Client: A phenylalanine sits amid the helical site on my target, a DUF2383 domain-containing protein from Sphingomonas sp. Leaf17.
The target sequence is: MADHDHDISTLNGLIETTLDSVDGYTEAAKDAENARFVGLFNDRAAERRQVATTLQQEVRSLGGTPDDDGTVLAGAHRIFLNLKAAVTGRDDKAIVNEVERGEDHIKAKFEKALADTDLTPATRQAIQDAYTSVKQGHDQMRDIKHSMEA
My starting minibinder is: SNSSSFEIEFFIRELAEIAVRIAEKDLDEEEIEWFFESAIELVRELAKRKDRKLLREVIKILREVVKILSDKGIVTEEARELLELIEEIEAQ

Here is the predicted structure of the unmutated complex.
């Protein structure tokens, strides 16, 4: 069997970050006051879940074991946000700001993976396809954040 | 908000558990940077409060995290910035 360890490791790193994004949007939807934001965040969580599932299927096709959990440090980040919200109160503008920061993080992770010249063409294509969806979500949140700052 | 007191205690326990798990994991540089940026923001927000009990609990855990990362050979500008902020706050 061909050794795909690098491809699998790269995909699993993106799966972890994507599952962190699912959790981030899920929490944002629970915390938001504006119904439009609740709907938007739930829709994006579902989109990120599908991205993670697709990447997990790619890991399986390579003979790997896909990660099914986020990272410990992203968990800490969400705890910091929850402690901050508990002491300052909910604010849809603050929620959007933190979601957009998370979007910068996941976008950068995908871009770093796409710059990796050691990936096989199939893995690169799977990451590229996922990146299209990730970038669309990032740009949407950036635009919303900026509209709230004006 | 006093209505969030139970949530605060829950999140403090979760944070302390994460400090333990950090010793067991290989950590991504970008995740470490994000962690410390968020920690700095939290510390700054807590420092605005008159009641410093929560701030002290958070600082204690964050110092342990920095020590654990340092023992793993992870020494970052962001960790140094966090420790300097903590010292500045405690000097007030």
């Amino acid at each position: 069997m061909a050794d795909h360890d690098h491809d699998i490791s790269t995909l699993n790193g993106l799966i972890e970050t994507t599952l962190d994004s699912v959790d981030g949007y899920t929490e944002a939807a629970k915390d938001a006051e504006n119904a439009r934001f609740v709907g938007l965040f739930n829709d994006r969580a579902a989109e990120r879940r599908q991205v993670a599932t697709t990447l997990q299927q790619e890991v399986r096709s390579l003979g790997g074991t896909p990660d099914d959990d986020g990272t410990v440090l992203a968990g800490a980040h969400r705890i910091f946000l929850n402690l901050k919200a508990a002491v300052t109160g909910r604010d849809d503008k603050a929620i959007v700001n933190e979601v957009e920061r998370g979007e910068d993080h996941i976008k950068a992770k995908f871009e770093k993976a796409l710059a990796d010249t050691d990936l096989t063409p199939a893995t690169r294509q799977a990451i590229q396809d996922a990146y299209t969806s990730v970038k669309q979500g990032h740009d949407q949140m950036r635009d919303i954040k900026h509209s709230m700052e004006a | 908000s006093n209505s969030s007191s139970f949530e605060i205690e829950f999140f403090i326990r979760e944070l302390a558990e994460i400090a333990v798990r950090i010793a067991e994991k290989d950590l991504d540089e970008e995740e470490i940077e994000w962690f410390f940026e968020s920690a700095i923001e939290l510390v700054r927000e807590l420092a605005k409060r008159k009641d410093r009990k929560l701030l002290r609990e958070v600082i204690k855990i964050l110092r342990e995290v920095v020590k654990i990362l340092s023992d793993k050979g992870i020494v970052t500008e962001e960790a140094r910035e966090l420790l300097e902020l903590i010292e500045e706050i405690e000097a007030q």

Consultant: That is the target's Phe80, and the binder faces the site mainly with its first two helices. All structures and binding effects here are computed, not measured.

Client: True or false: E14Y would boost predicted affinity.

Consultant: False; it drops sharply. The binder's Glu14, in helix 1, rests against target Ile79, while the mutant has no reliable bound pose. A bulky ring may fit poorly there.

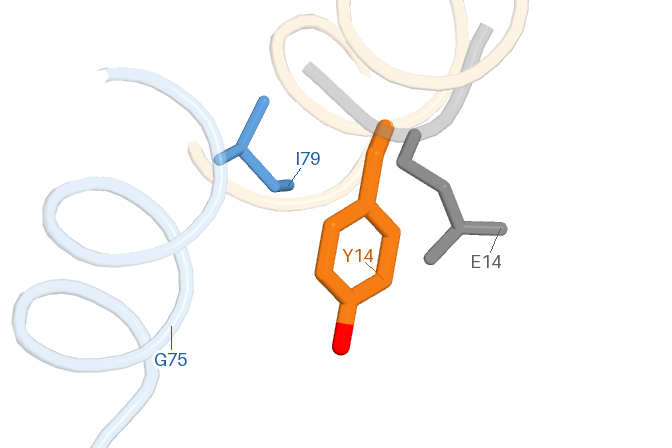
E14Y overlaid on the parent's pose, with the old side chain gray, the new one orange, and target Gly75 and Ile79 blue. Dashes in these pictures mark polar contacts in a single prediction; only those that persist from model to model count as bonds in the text.

Client: Verdict on S38E?

Consultant: Neutral in the prediction, so the parent stays. In helix 2, binder Ser38 hydrogen-bonds to target His77 and touches Phe80. Glutamate keeps Phe80 and trades His77 for a salt bridge to Arg101, but approaches the target's negative Glu98. Gains and costs plausibly cancel.

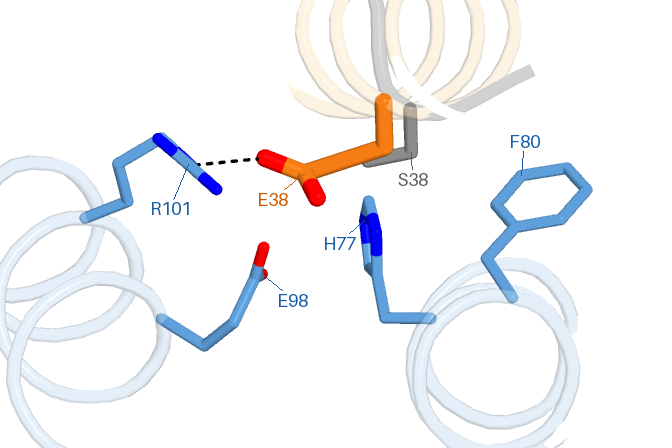
S38E with target His77, Phe80, Glu98 and Arg101.

Client: Claim: the V58D mutant binds better than the parent. Agree or disagree?

Consultant: Disagree; it is predicted to bind worse. Binder Val58, in helix 3, only grazes target Leu83, and the mutant cannot be placed with confidence. So slight a contact explains little; the charge may disturb the binder's own packing.

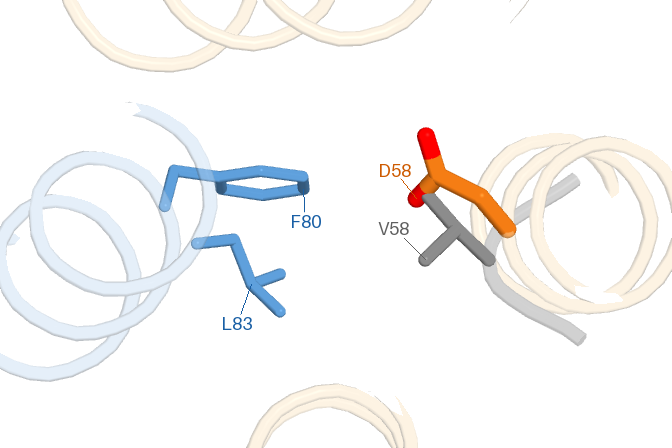
V58D with target Phe80 and Leu83.

Client: True or false: R21A would raise affinity.

Consultant: False; computed affinity goes down. Arg21, in binder helix 1, leans on target Val72, and with alanine the docking becomes uncertain. Arginine's long hydrocarbon stem probably covers a surface that alanine cannot reach.

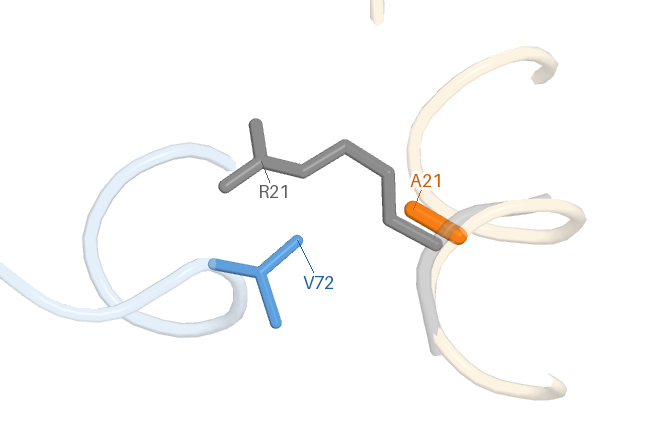
R21A with target Val72.

Client: Verdict on I18Y?

Consultant: Detrimental to predicted binding. Ile18, in binder helix 1, nestles among target Val72, Gly75, Ala76 and Ile79. Tyrosine gives no dependable pose, perhaps because the shallow hollow over glycine and alanine cannot hold its ring.

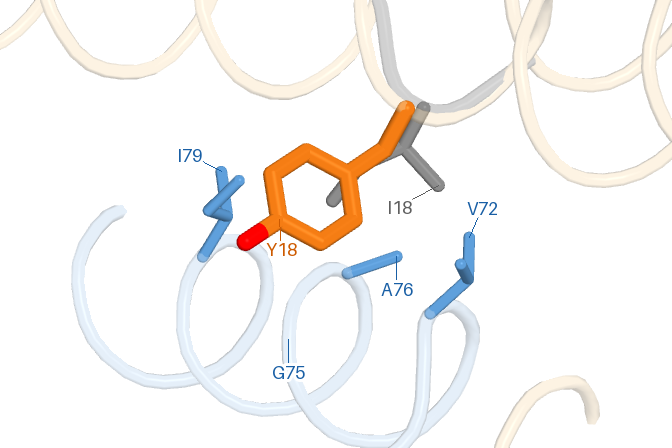
I18Y with target Val72, Gly75, Ala76 and Ile79.

Client: Claim: L42V beats the parent. Agree or disagree?

Consultant: Disagree; modelled binding is far worse. Leu42, in binder helix 2, meets target Phe80, Leu83 and Lys84, whereas the mutant finds no convincing placement. Valine is also nonpolar, but it is shorter and less suited to helices, and either could matter.

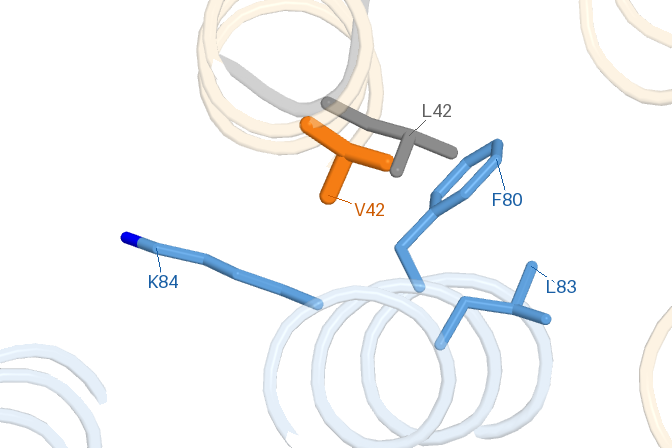
L42V with target Phe80, Leu83 and Lys84.

Client: True or false: F11I+E30M would boost affinity.

Consultant: False; predicted affinity falls. Phe11, in binder helix 1, touches target Asn82 and Leu83, while Glu30, in binder helix 2, forms a salt bridge with target Lys109. Methionine cannot keep that bridge, and isoleucine reshapes a nonpolar contact. The mutant's pose is uncertain, and neither change can be blamed alone.

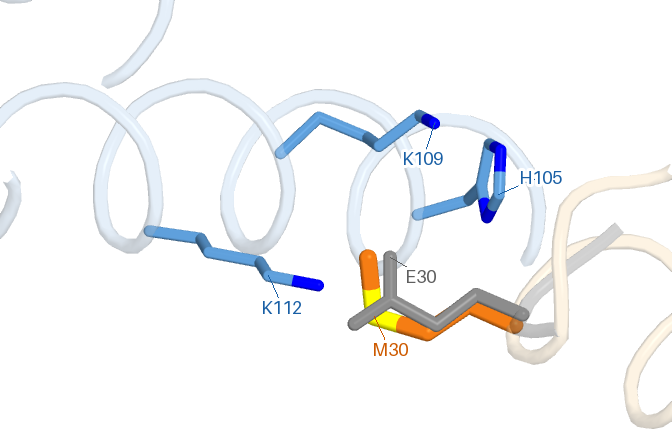
E30M with target His105, Lys109 and Lys112.

Client: Verdict on S4V+A39E?

Consultant: Strongly beneficial in the prediction, and this becomes the parent. In helix 1, binder Ser4 skims target Ala86; valine skims Val87 too. In helix 2, binder Ala39 touches target Phe80; glutamate keeps that contact and hydrogen-bonds to His77. Elsewhere, binder Phe11 gains target Ile79, while binder Leu27 and Glu31 slip off target Leu73. Glutamate's stem and polar tip may suit the neighboring rings, but the credit belongs to the pair of changes.

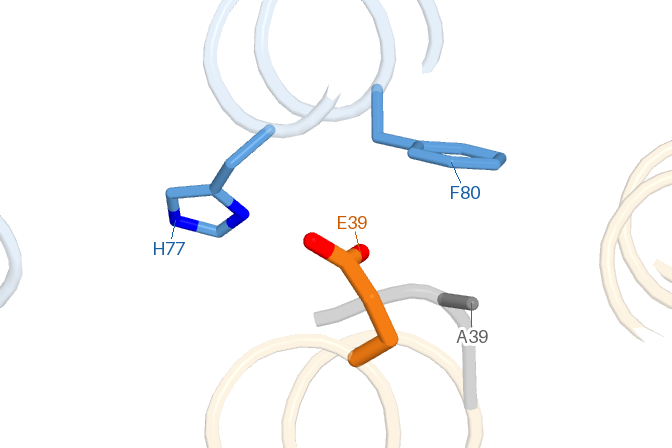
A39E with target His77 and Phe80.

Client: Claim: F11L improves on this parent. Agree or disagree?

Consultant: Agree; it is expected to bind better and is carried forward. Binder Leu11 meets target Ile79, Asn82 and Leu83, just as phenylalanine does, so those contacts don't explain the gain. Leucine may let the helices settle differently: binder Arg49 gains a hydrogen bond to the backbone of target Val87, and binder Leu42 reaches target Leu81, although some helix 1 contacts go.

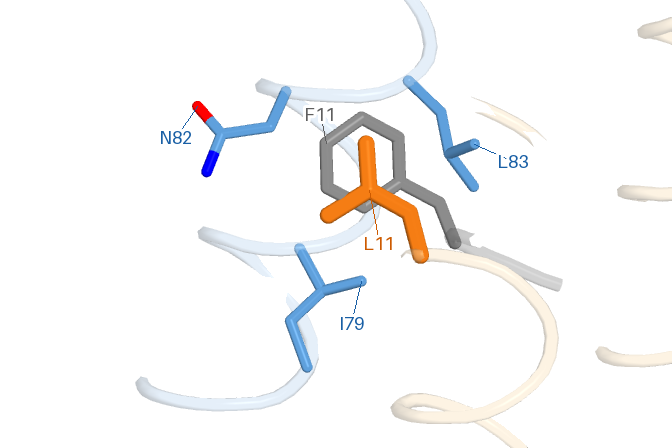
F11L with target Ile79, Asn82 and Leu83.

Client: True or false: L27Y+L42Y would raise affinity.

Consultant: False; computed affinity plunges. In the parent's model, the binder's loop residue Leu27 touches target Leu73, and binder Leu42 sits against target Phe80, Leu81 and Lys84. The mutant has no trustworthy pose. Either larger ring could crowd the interface.

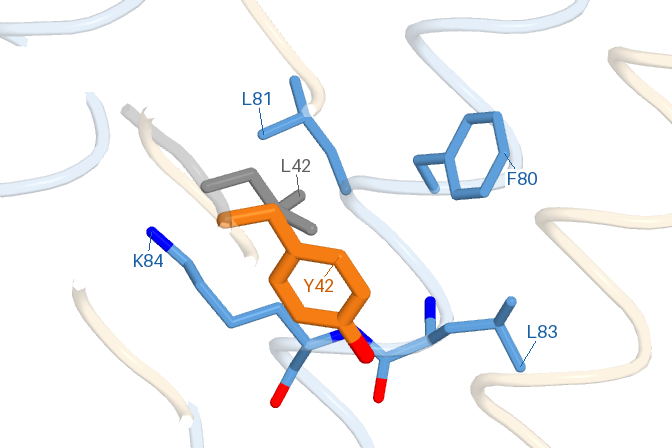
L42Y overlaid on the parent's pose, with target Phe80, Leu81, Leu83 and Lys84.

Client: Verdict on F35E?

Consultant: Severely detrimental, as modelled. Phe35, in binder helix 2, spans target Leu73, Ala76, His77 and Phe80, and with glutamate no clear binding arrangement emerges. The change probably costs broad packing while forcing a charge onto a mostly nonpolar patch.

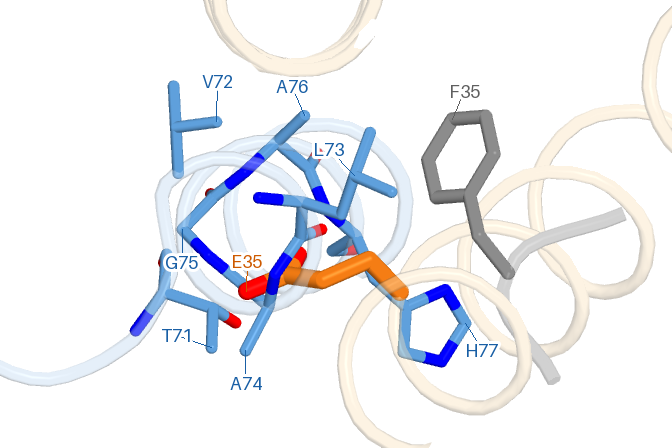
F35E overlaid on the parent's pose, with target residues Thr71 through His77.

Client: Claim: S38G binds better than the parent. Agree or disagree?

Consultant: Agree; predicted binding improves, making this the parent. Binder Ser38 rests on target His77, whereas glycine only brushes Phe80, Lys84 and Arg101. Nearby, binder Trp34 gains packing and a backbone hydrogen bond with target Arg101, though binder Glu31 loses its hydrogen bond to target Thr17. Removing the side chain may let helix 2 sit more favorably.

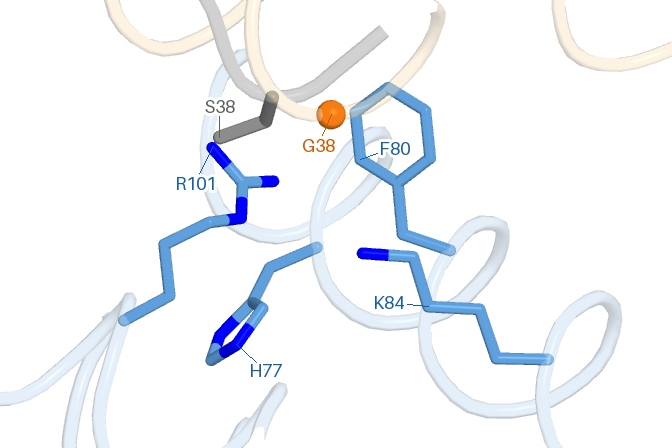
S38G with target His77, Phe80, Lys84 and Arg101.

Client: True or false: L42Q would boost affinity.

Consultant: False; predicted affinity falls steeply. Binder Leu42 now lies against target Leu83 and Lys84. Glutamine hydrogen-bonds to Lys84 and touches Leu81, but gives up Leu83. The new bond apparently cannot repay the lost nonpolar packing. Taken with valine, this suggests that both leucine's shape and its oiliness count.

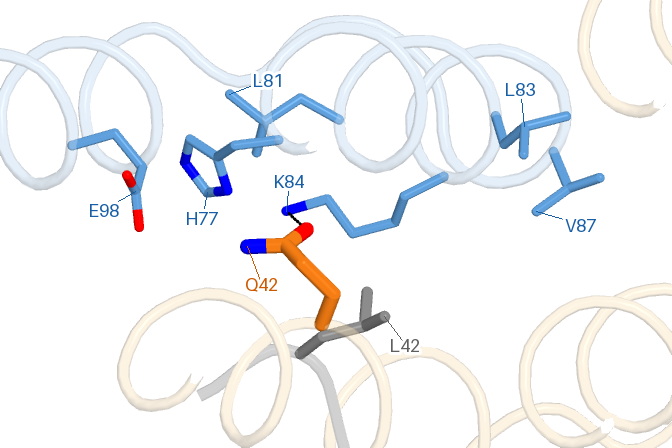
L42Q with target His77, Leu81, Leu83, Lys84, Val87 and Glu98.

Client: Verdict on I22M?

Consultant: Neutral for computed binding, so it is not kept. Ile22, in binder helix 1, touches target Val72, and methionine also reaches Leu73. The cost of ordering a more flexible chain may offset that extra contact.

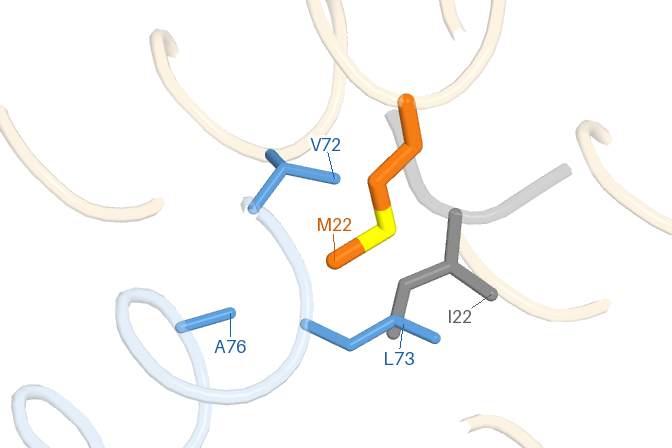
I22M with target Val72, Leu73 and Ala76.

Client: Claim: G38A beats the parent. Agree or disagree?

Consultant: Disagree; it is predicted to bind far worse. Unlike glycine, binder Ala38 presses on target His77, and binder Trp34 loses its packing and backbone hydrogen bond with target Arg101. Serine also lacks those Trp34 contacts, and glutamate merely matches serine in the starting design. The benefit therefore seems specific to glycine, rather than a steady trend with size.

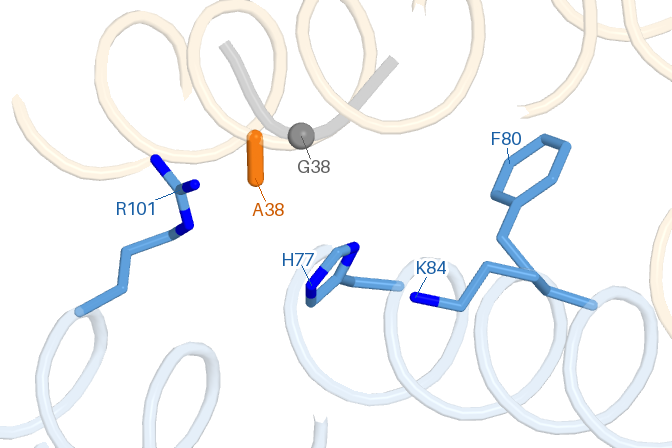
G38A with target His77, Phe80, Lys84 and Arg101.

Client: Which design is best overall?

Consultant: The one carrying S4V+F11L+S38G+A39E, with a confidently modelled interface and far better predicted binding than the start.
Its sequence is: SNSVSFEIEFLIRELAEIAVRIAEKDLDEEEIEWFFEGEIELVRELAKRKDRKLLREVIKILREVVKILSDKGIVTEEARELLELIEEIEAQ

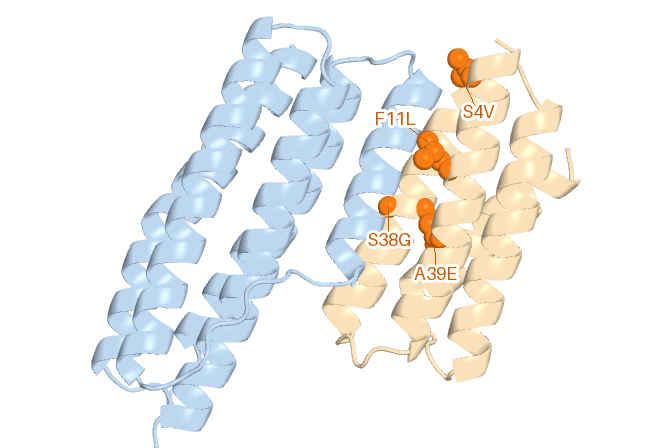
The final complex, with the target pale blue, the binder pale orange and side chains that differ from the start as orange spheres.

Client: What does this target want from a binder?

Consultant: The predictions favor nonpolar cover along the target helix from Val72 to Val87. On the binder, that means leucine at 11 and 42, isoleucine at 18, phenylalanine at 35 and a long side chain at 21, while 22 accepts isoleucine or methionine.

They also favor glycine at 38, with binder Trp34 against target Arg101, and the binder's Val4 and Glu39 taken together, although Glu39 retains only its contact with target Phe80 in the final model. The binder's acidic Asp28, Glu31, Glu37 and Glu41 form salt bridges among target Lys84, Arg101 and Lys109, but no mutant tests their worth.

The predictions argue against tyrosine at binder positions 14 or 18, acidic residues at 35 or 58, alanine at 21 or 38, and a shorter or polar replacement for leucine at 42.